Side-chain changes in a minibinder against a Fusarium NAD(P)-binding domain-containing protein

Target, the NAD(P)-binding domain-containing protein: MAPHITVVPASTRVGTETIRWLLASSEKPLVRGIYRDTSKCPAEYTNTYNFEAVKGDVEIGDVLDFTGSDAVLYVPPPTYEKKMDLADWARQTATNVKDALHRASVKRLVILSGLGSQHVRGVGLACLNHETDQILDDALPDVTILQCTHFLEEFNRL

Starting binder: EEKITLTIRTKYLEIIITAKKKDFEKSLKKALKEHYKESFSSKIFVLLEFNVALLYLQNYFLR

Co-folded model of the target and the binder:
Amino acid sequence: MAPHITVVPASTRVGTETIRWLLASSEKPLVRGIYRDTSKCPAEYTNTYNFEAVKGDVEIGDVLDFTGSDAVLYVPPPTYEKKMDLADWARQTATNVKDALHRASVKRLVILSGLGSQHVRGVGLACLNHETDQILDDALPDVTILQCTHFLEEFNRL
Amino acid sequence: EEKITLTIRTKYLEIIITAKKKDFEKSLKKALKEHYKESFSSKIFVLLEFNVALLYLQNYFLR
Repeated sequence: MAPHITVVPASTRVGTETIRWLLASSEKPLVRGIYRDTSKCPAEYTNTYNFEAVKGDVEIGDVLDFTGSDAVLYVPPPTYEKKMDLADWARQTATNVKDALHRASVKRLVILSGLGSQHVRGVGLACLNHETDQILDDALPDVTILQCTHFLEEFNRL
Repeated sequence: EEKITLTIRTKYLEIIITAKKKDFEKSLKKALKEHYKESFSSKIFVLLEFNVALLYLQNYFLR
């Protein structure tokens, strides 16, 4: 059977581009994108036989459906409403993801850590990634954390 | 000529890749190939990690 890969949240830039590349793969994986709002799914994906858009929200873990997934790509989002401390948000959402991974017996997790988005401007970014990593780094037999860091200061200033 | 750093962490090891933007794709491919030898028969999982790392580069430097 073709491998089944779930991307959550799917509407992020990284999520969207990753799905595009997965669907173009000659391996023809089955791809699930989890969206808070499935209308955000690009229309071109709805004509692809090996793709499904599913409604889900990392804030509300009960609706996270990883059933059948061989691997999950998690792109930790910032707070949606900014009511919560970022550390508390990270712990809540990472715990929800962990619980959903266990419910579906998923064996492989890839976490994008350290990725900057235009909604995470320095303050709290390390907190989001740190707290998420702490919850998830041993949640499954095969966890890979991609820490995308950048060293550019005095060298580029000349 | 900025250098890009990616750290790939698992339970058992930590791989740090530092390279110039133009060399990063080659360096990343080498590191992933060594880490996921041919005994890891599902290319799609190696491809997933590769493409996410490249998307970080594109999102950061090609905006």

None of these binders was made or assayed; all structures and binding effects are predictions.

1. The first variant was L6K+R9K+E49Y. Binder Leu6 had packed against target Leu146 and Cys148, Arg9 had formed a salt bridge with target Asp133, and Glu49 had hydrogen-bonded to target Thr144. Predicted binding was greatly reduced, and the starting design remained the running best. No reliable complex emerged. Burying lysine's charge at position 6 was a plausible but unisolated cause.

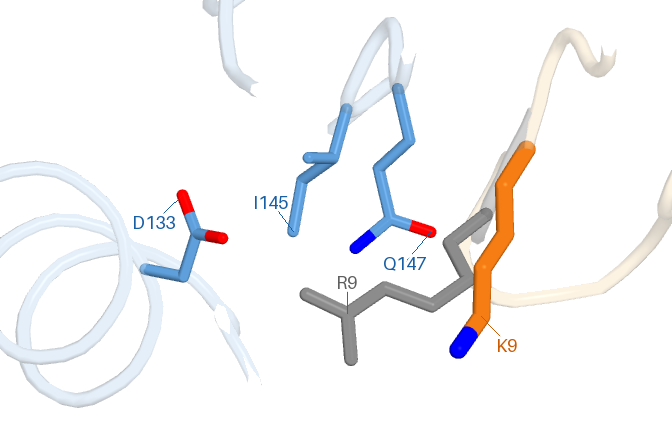
R9K beside target Asp133, Ile145 and Gln147, with the old side chain gray, the new one orange and target residues blue. These views use one predicted model apiece and draw its polar contacts as dashes; the text goes by what most predictions agree on, which may be fewer bonds.

2. In E1H+R9K+T10Y+F45Y, binder Glu1 had lacked a steady contact, Arg9 had bridged to target Asp133, Thr10 had touched target Thr144, and Phe45 had covered target Ile5, Ala71 and Arg108. Predicted binding was essentially unchanged, and nothing was kept. Tyr45 preserved that packing and Tyr10 hydrogen-bonded to target Asp142. Lys9 lost the salt bridge but stayed backbone-paired with target Ile145, suggesting that the bridge was dispensable.

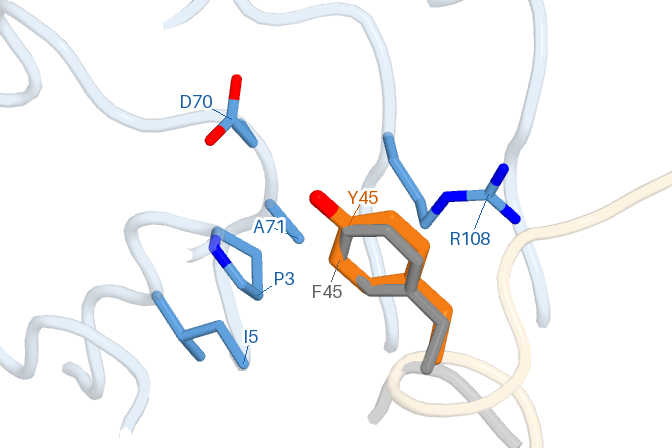
F45Y beside target Pro3, Ile5, Asp70, Ala71 and Arg108.

3. L57V shortened a residue in the binder's second helix that had no steady target contact. Predicted affinity was higher, and this variant became the running best. Val57 only grazed target Cys148, so the contacts did not explain the gain.

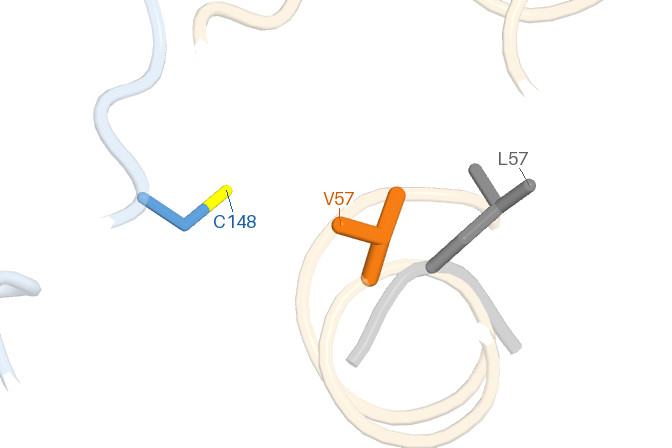
L57V beside target Cys148.

4. E49Y alone replaced the helix glutamate that had hydrogen-bonded to target Thr144. The computed effect was neutral, and Glu49 stayed. Tyr49 lay against target Val110 and Thr144, perhaps trading the polar bond for packing of similar value.

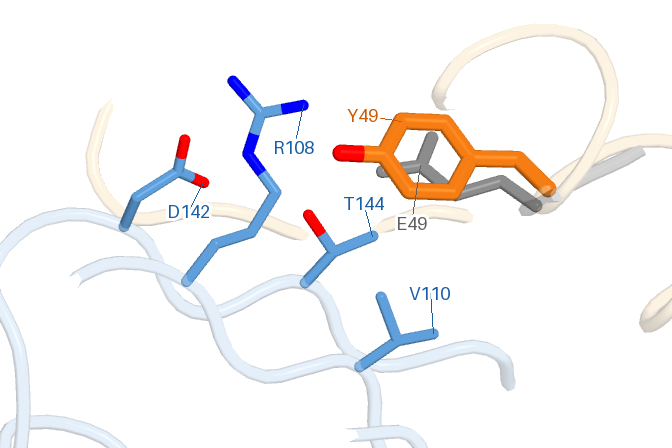
E49Y beside target Arg108, Val110, Asp142 and Thr144.

5. F45L+Y56R+N59Q altered the same helix. Binder Phe45 had covered the patch around target Ile5, Tyr56 had packed on target Leu112, Leu115 and Cys148 while bonding to the Ser113 backbone, and Asn59 had bonded to target Arg13. The variant was computed to be unfavorable and was dropped. Leu45 reached only target Arg108, Arg56 brought charge to a largely nonpolar site, and Gln59 formed no hydrogen bond. Any of these could have contributed.

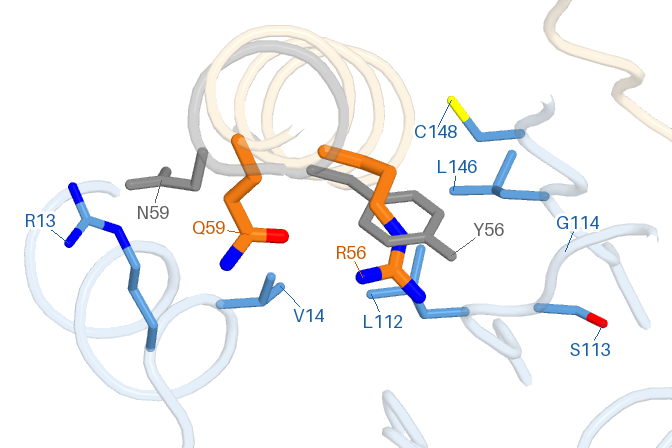
Y56R and N59Q beside target Arg13, Val14, Leu112, Ser113, Gly114, Leu146 and Cys148.

6. T5S+Y56I+F61M changed binder Thr5, backbone-paired with target Thr149; Tyr56, bonded to target Ser113; and Phe61, resting on target His150. Predicted affinity hardly moved, and the running best stood. Ser5 kept the pairing and Met61 lost contact. Ile56 gave up the hydrogen bond but packed on target Leu112, Leu115, Leu146 and Cys148, suggesting that nonpolar bulk could suffice there.

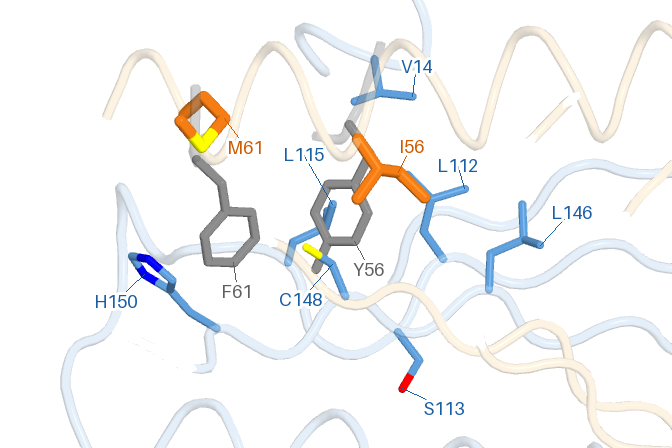
Y56I and F61M beside target Val14, Leu112, Ser113, Leu115, Leu146, Cys148 and His150.

7. N59F removed the binder amide that had hydrogen-bonded to target Arg13. Predicted binding was about the same, so the change was not adopted. The ring spread over target Arg13, Val14 and Glu17, apparently offsetting the lost bond.

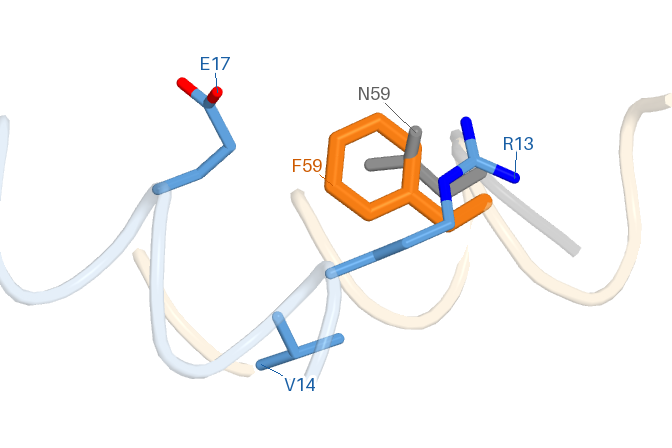
N59F beside target Arg13, Val14 and Glu17.

8. Next came E38K+I44F+N59F. Binder Glu38 had made no steady contact, Ile44 had touched target Pro3 and Glu27, and Asn59 had bonded to target Arg13. Predicted binding was improved, and all three changes were carried forward. Phe44 additionally reached target Ile5, Leu22 and Pro29. Since Lys38 stayed clear of the target and N59F alone had been neutral, fuller nonpolar packing at 44 was the likeliest explanation, though it was not isolated.

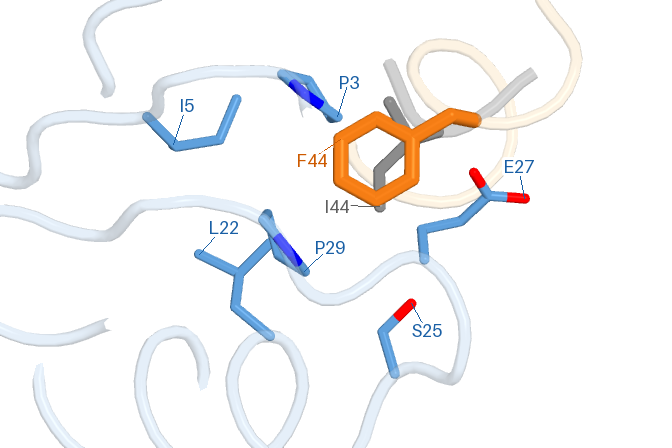
I44F beside target Pro3, Ile5, Leu22, Ser25, Glu27 and Pro29.

9. In T7I+F45Y+N51I, binder Thr7 had been backbone-paired with target Gln147, Phe45 had covered the target's Ile5 patch, and Asn51 had hydrogen-bonded to target Trp21. Computed affinity stayed level, and the variant was set aside. Ile7 retained the pairing, Tyr45 most of the packing, and Ile51 lay on Trp21 without the bond. Broadly preserved shape probably accounted for the tolerance.

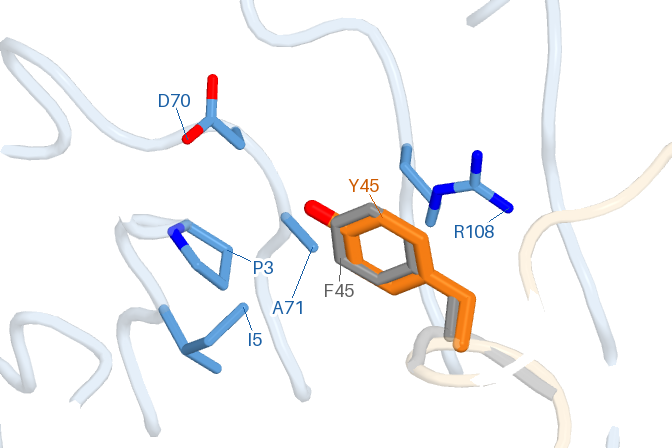
F45Y beside target Pro3, Ile5, Asp70, Ala71 and Arg108.

10. I4A trimmed a binder strand residue that had only brushed target Cys148 and Thr149. Predicted binding was unchanged, and Ile4 was retained. Alanine still skimmed Thr149; the larger side chain had evidently added little.

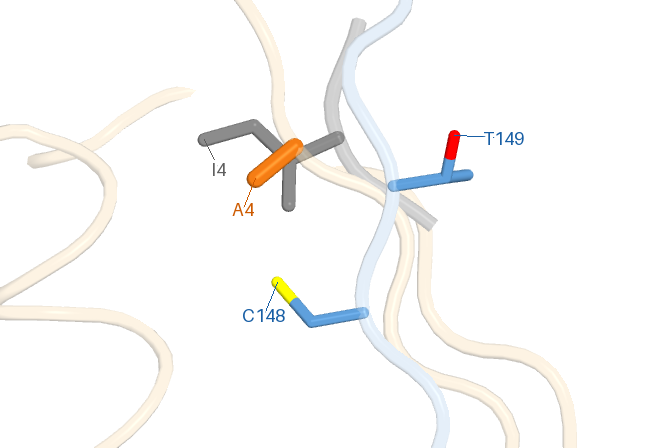
I4A beside target Cys148 and Thr149.

11. N51L replaced the binder asparagine that had both packed on and bonded to target Trp21. No appreciable difference was predicted, leaving the running best in place. Leucine also rested on the indole, suggesting that the hydrogen bond was optional.

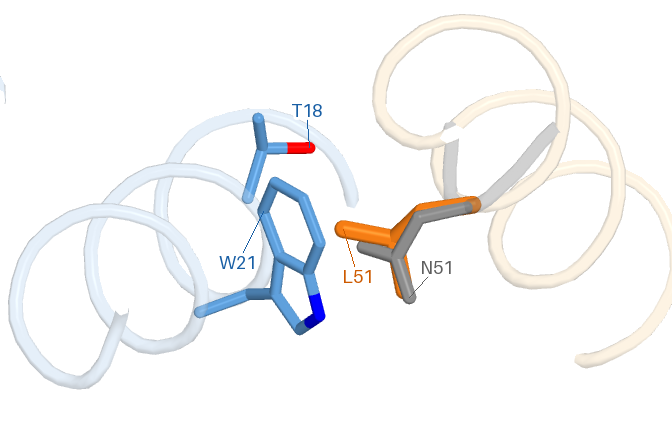
N51L beside target Thr18 and Trp21.

12. A53Y enlarged a small helix residue that had packed against target Leu146. The change was computed to be strongly unfavorable and was discarded. Yet Tyr53 touched target Leu146, Gln147 and Cys148 and bonded to the Gln147 backbone. The ring may have crowded the junction between the binder's helix and the paired strands, outweighing its added contacts.

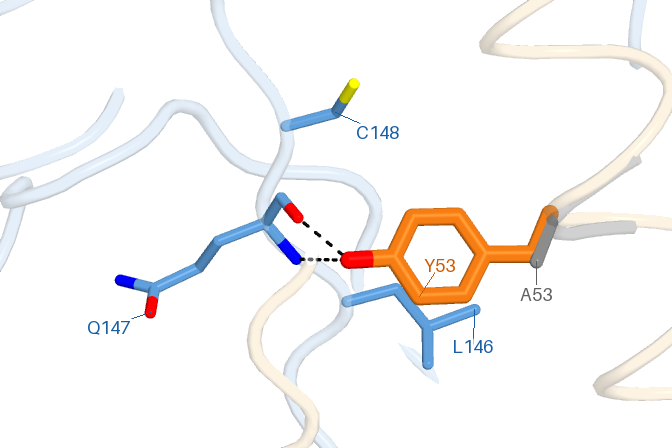
A53Y beside target Leu146, Gln147 and Cys148.

13. I4A+T7I+R9K+L48F combined strand and helix changes. Binder Ile4 had been peripheral, Thr7 and Arg9 backbone-paired with target Gln147 and Ile145, and Leu48 packed on target Ile5 and Trp21. Predicted affinity rose, making this the running best. The pairing persisted, and Phe48 added target Thr18 and Leu22. The strand changes had each appeared in neutral variants, which pointed to better filling of this hydrophobic pocket without proving it.

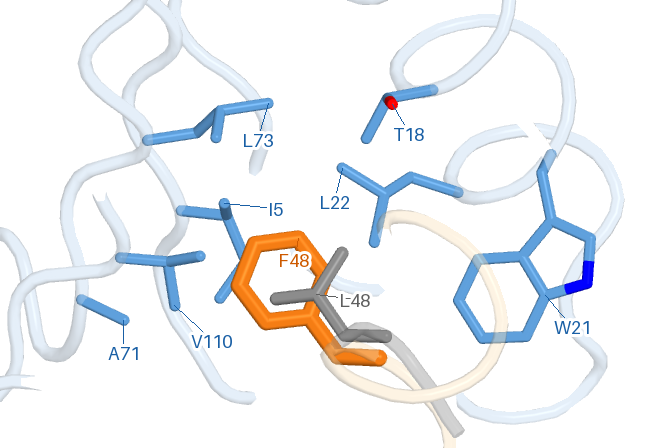
L48F beside target Ile5, Thr18, Trp21, Leu22, Ala71, Leu73 and Val110.

14. In S42R+F45D+Y56W, binder loop residue Ser42 had lacked steady contact, Phe45 had spanned target Pro3, Ile5, Asp70, Ala71 and Arg108, and Tyr56 had bonded to target Ser113. Predicted binding was reduced, and the changes were abandoned. Arg42 stayed free and Trp56 gained contacts, but Asp45 kept only Arg108. As with leucine earlier, losing the ring at 45 was a likely cost, though tryptophan's bulk could also have mattered.

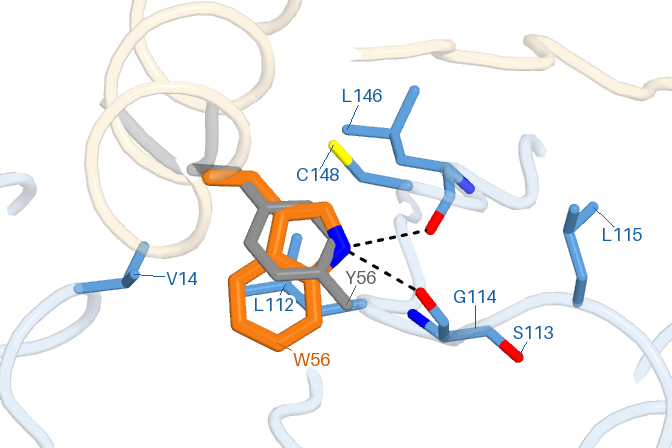
Y56W beside target Val14, Leu112, Ser113, Gly114, Leu115, Leu146 and Cys148.

15. K11D+L47I+V52M+F59Q followed. Binder Lys11 had grazed the target loop around Pro141, Leu47 had touched target Trp21, Val52 had sat against target Leu73 and Leu146, and Phe59 had covered target Arg13, Val14 and Glu17. Predicted affinity was much lower, so none was kept. Asp11 remained marginal, Ile47 lost contact, and Gln59 bonded to Arg13. Met52 left both leucines for target Thr18, hinting that a long side chain fitted poorly, although the other changes may have shared the cost.

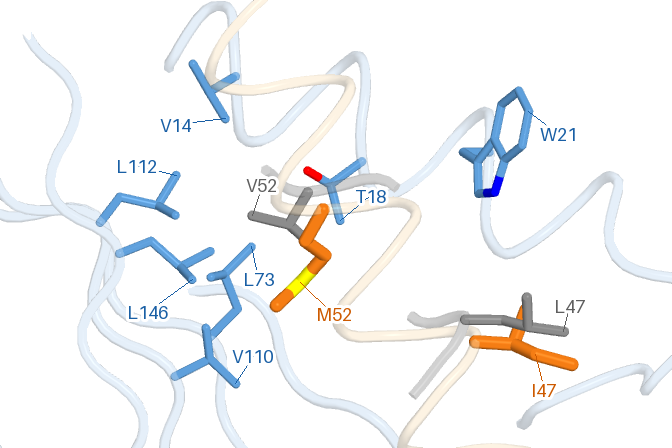
V52M and L47I beside target Val14, Thr18, Trp21, Leu73, Val110, Leu112 and Leu146.

16. I7T+K9R+Y56F+F59N restored three starting residues and removed a hydroxyl. Binder Ile7 and Lys9 had paired with the target strand, Tyr56 had bonded to target Ser113, and Phe59 had packed around target Arg13. Predicted binding was little changed, and the running best stood. The pairing held, Phe56 kept most of the nonpolar packing, and Asn59 bonded to target Arg13 and Glu17. The hydroxyl at 56 again appeared expendable.

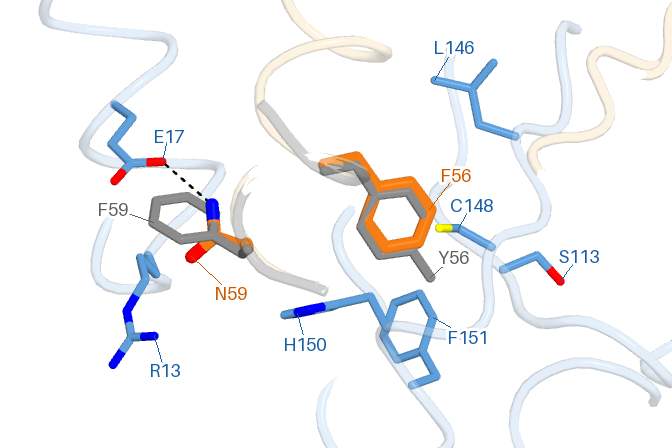
Y56F and F59N beside target Arg13, Glu17, Ser113, Leu146, Cys148, His150 and Phe151.

17. F45R+E49Q+V52W changed the helix face on which binder Phe45 had covered target Ile5, Glu49 had bonded to target Thr144, and Val52 had met target Leu73 and Leu146. Computed affinity fell sharply, and the variant was rejected. The binder shifted: Arg45 lost contact, Gln49 grazed target Glu27, and Trp52 lay on target Trp21. Excess bulk at 52 and charge at 45 were both plausible causes.

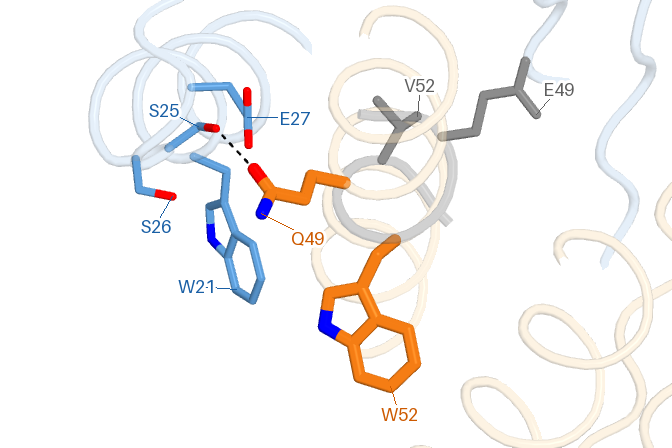
V52W and E49Q beside target Trp21, Ser25, Ser26 and Glu27, with the old binder laid onto the new pose.

18. E49Y was tried on the current running best, where Glu49 had touched target Val110 and bonded to Thr144 while lying near the like-charged Asp142. Predicted binding was again unchanged, and glutamate stayed. Tyr49 kept only Val110, and binder Phe45 lost some packing, possibly cancelling any relief from repulsion.

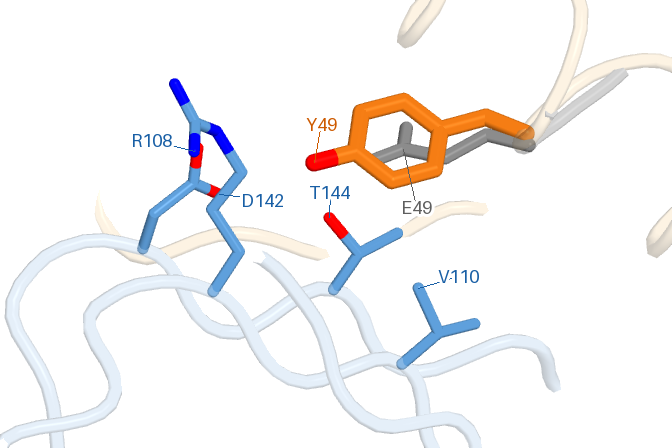
E49Y beside target Arg108, Val110, Asp142 and Thr144.

19. I7N altered the binder strand residue that had been backbone-paired with target Gln147. Predicted affinity was lower, and Ile7 was retained. Asn7 kept the pairing, added a hydrogen bond to Gln147 and touched target Leu115, so the contacts did not explain the loss. Asparagine favors strands less than the β-branched threonine and isoleucine, which may have been decisive.

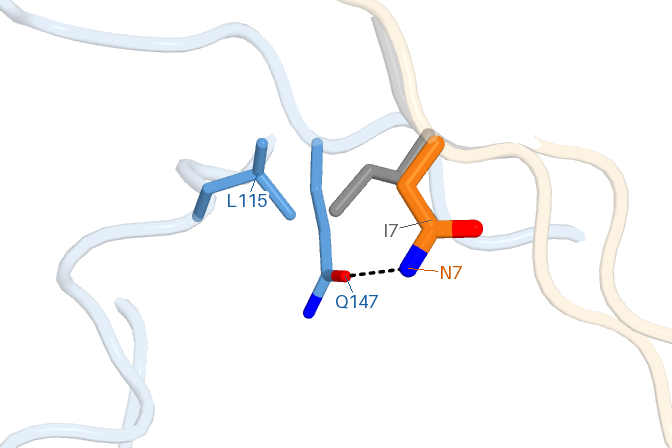
I7N beside target Leu115 and Gln147.

The best design overall was variant 13, with a confidently modelled interface and far higher predicted affinity than the start. It carried I4A+T7I+R9K+E38K+I44F+L48F+L57V+N59F.

Final binder: EEKATLIIKTKYLEIIITAKKKDFEKSLKKALKEHYKKSFSSKFFVLFEFNVALLYVQFYFLR

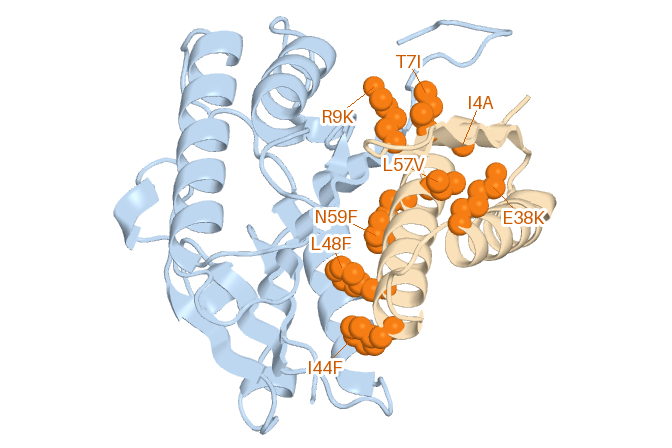
The final complex, with the target pale blue, the binder pale orange and side chains that differ from the start as orange spheres.

The predictions favored a binder strand paired through positions 5, 7 and 9 with target Thr149, Gln147 and Ile145. They preferred a β-branched residue at 7, while Leu6 and Ile8 supplied nonpolar packing on target Leu146. Along the helix, they favored aromatic rings at 44, 45 and 48, covering the surface around target Ile5, Trp21 and Leu22, and compact residues at 52 and 53 against target Leu146. Position 56 accepted Tyr, Phe or Ile. Valine was preferred to leucine at 57 for no evident reason, and positions 49, 51 and 59 tolerated both hydrogen bonding and packing.

The predictions argued most directly against Tyr53 and Asn7, although both added hydrogen bonds. Combined changes also suggested avoiding charge at 6, 45 and 56, loss of the ring at 45, and long or bulky side chains at 52.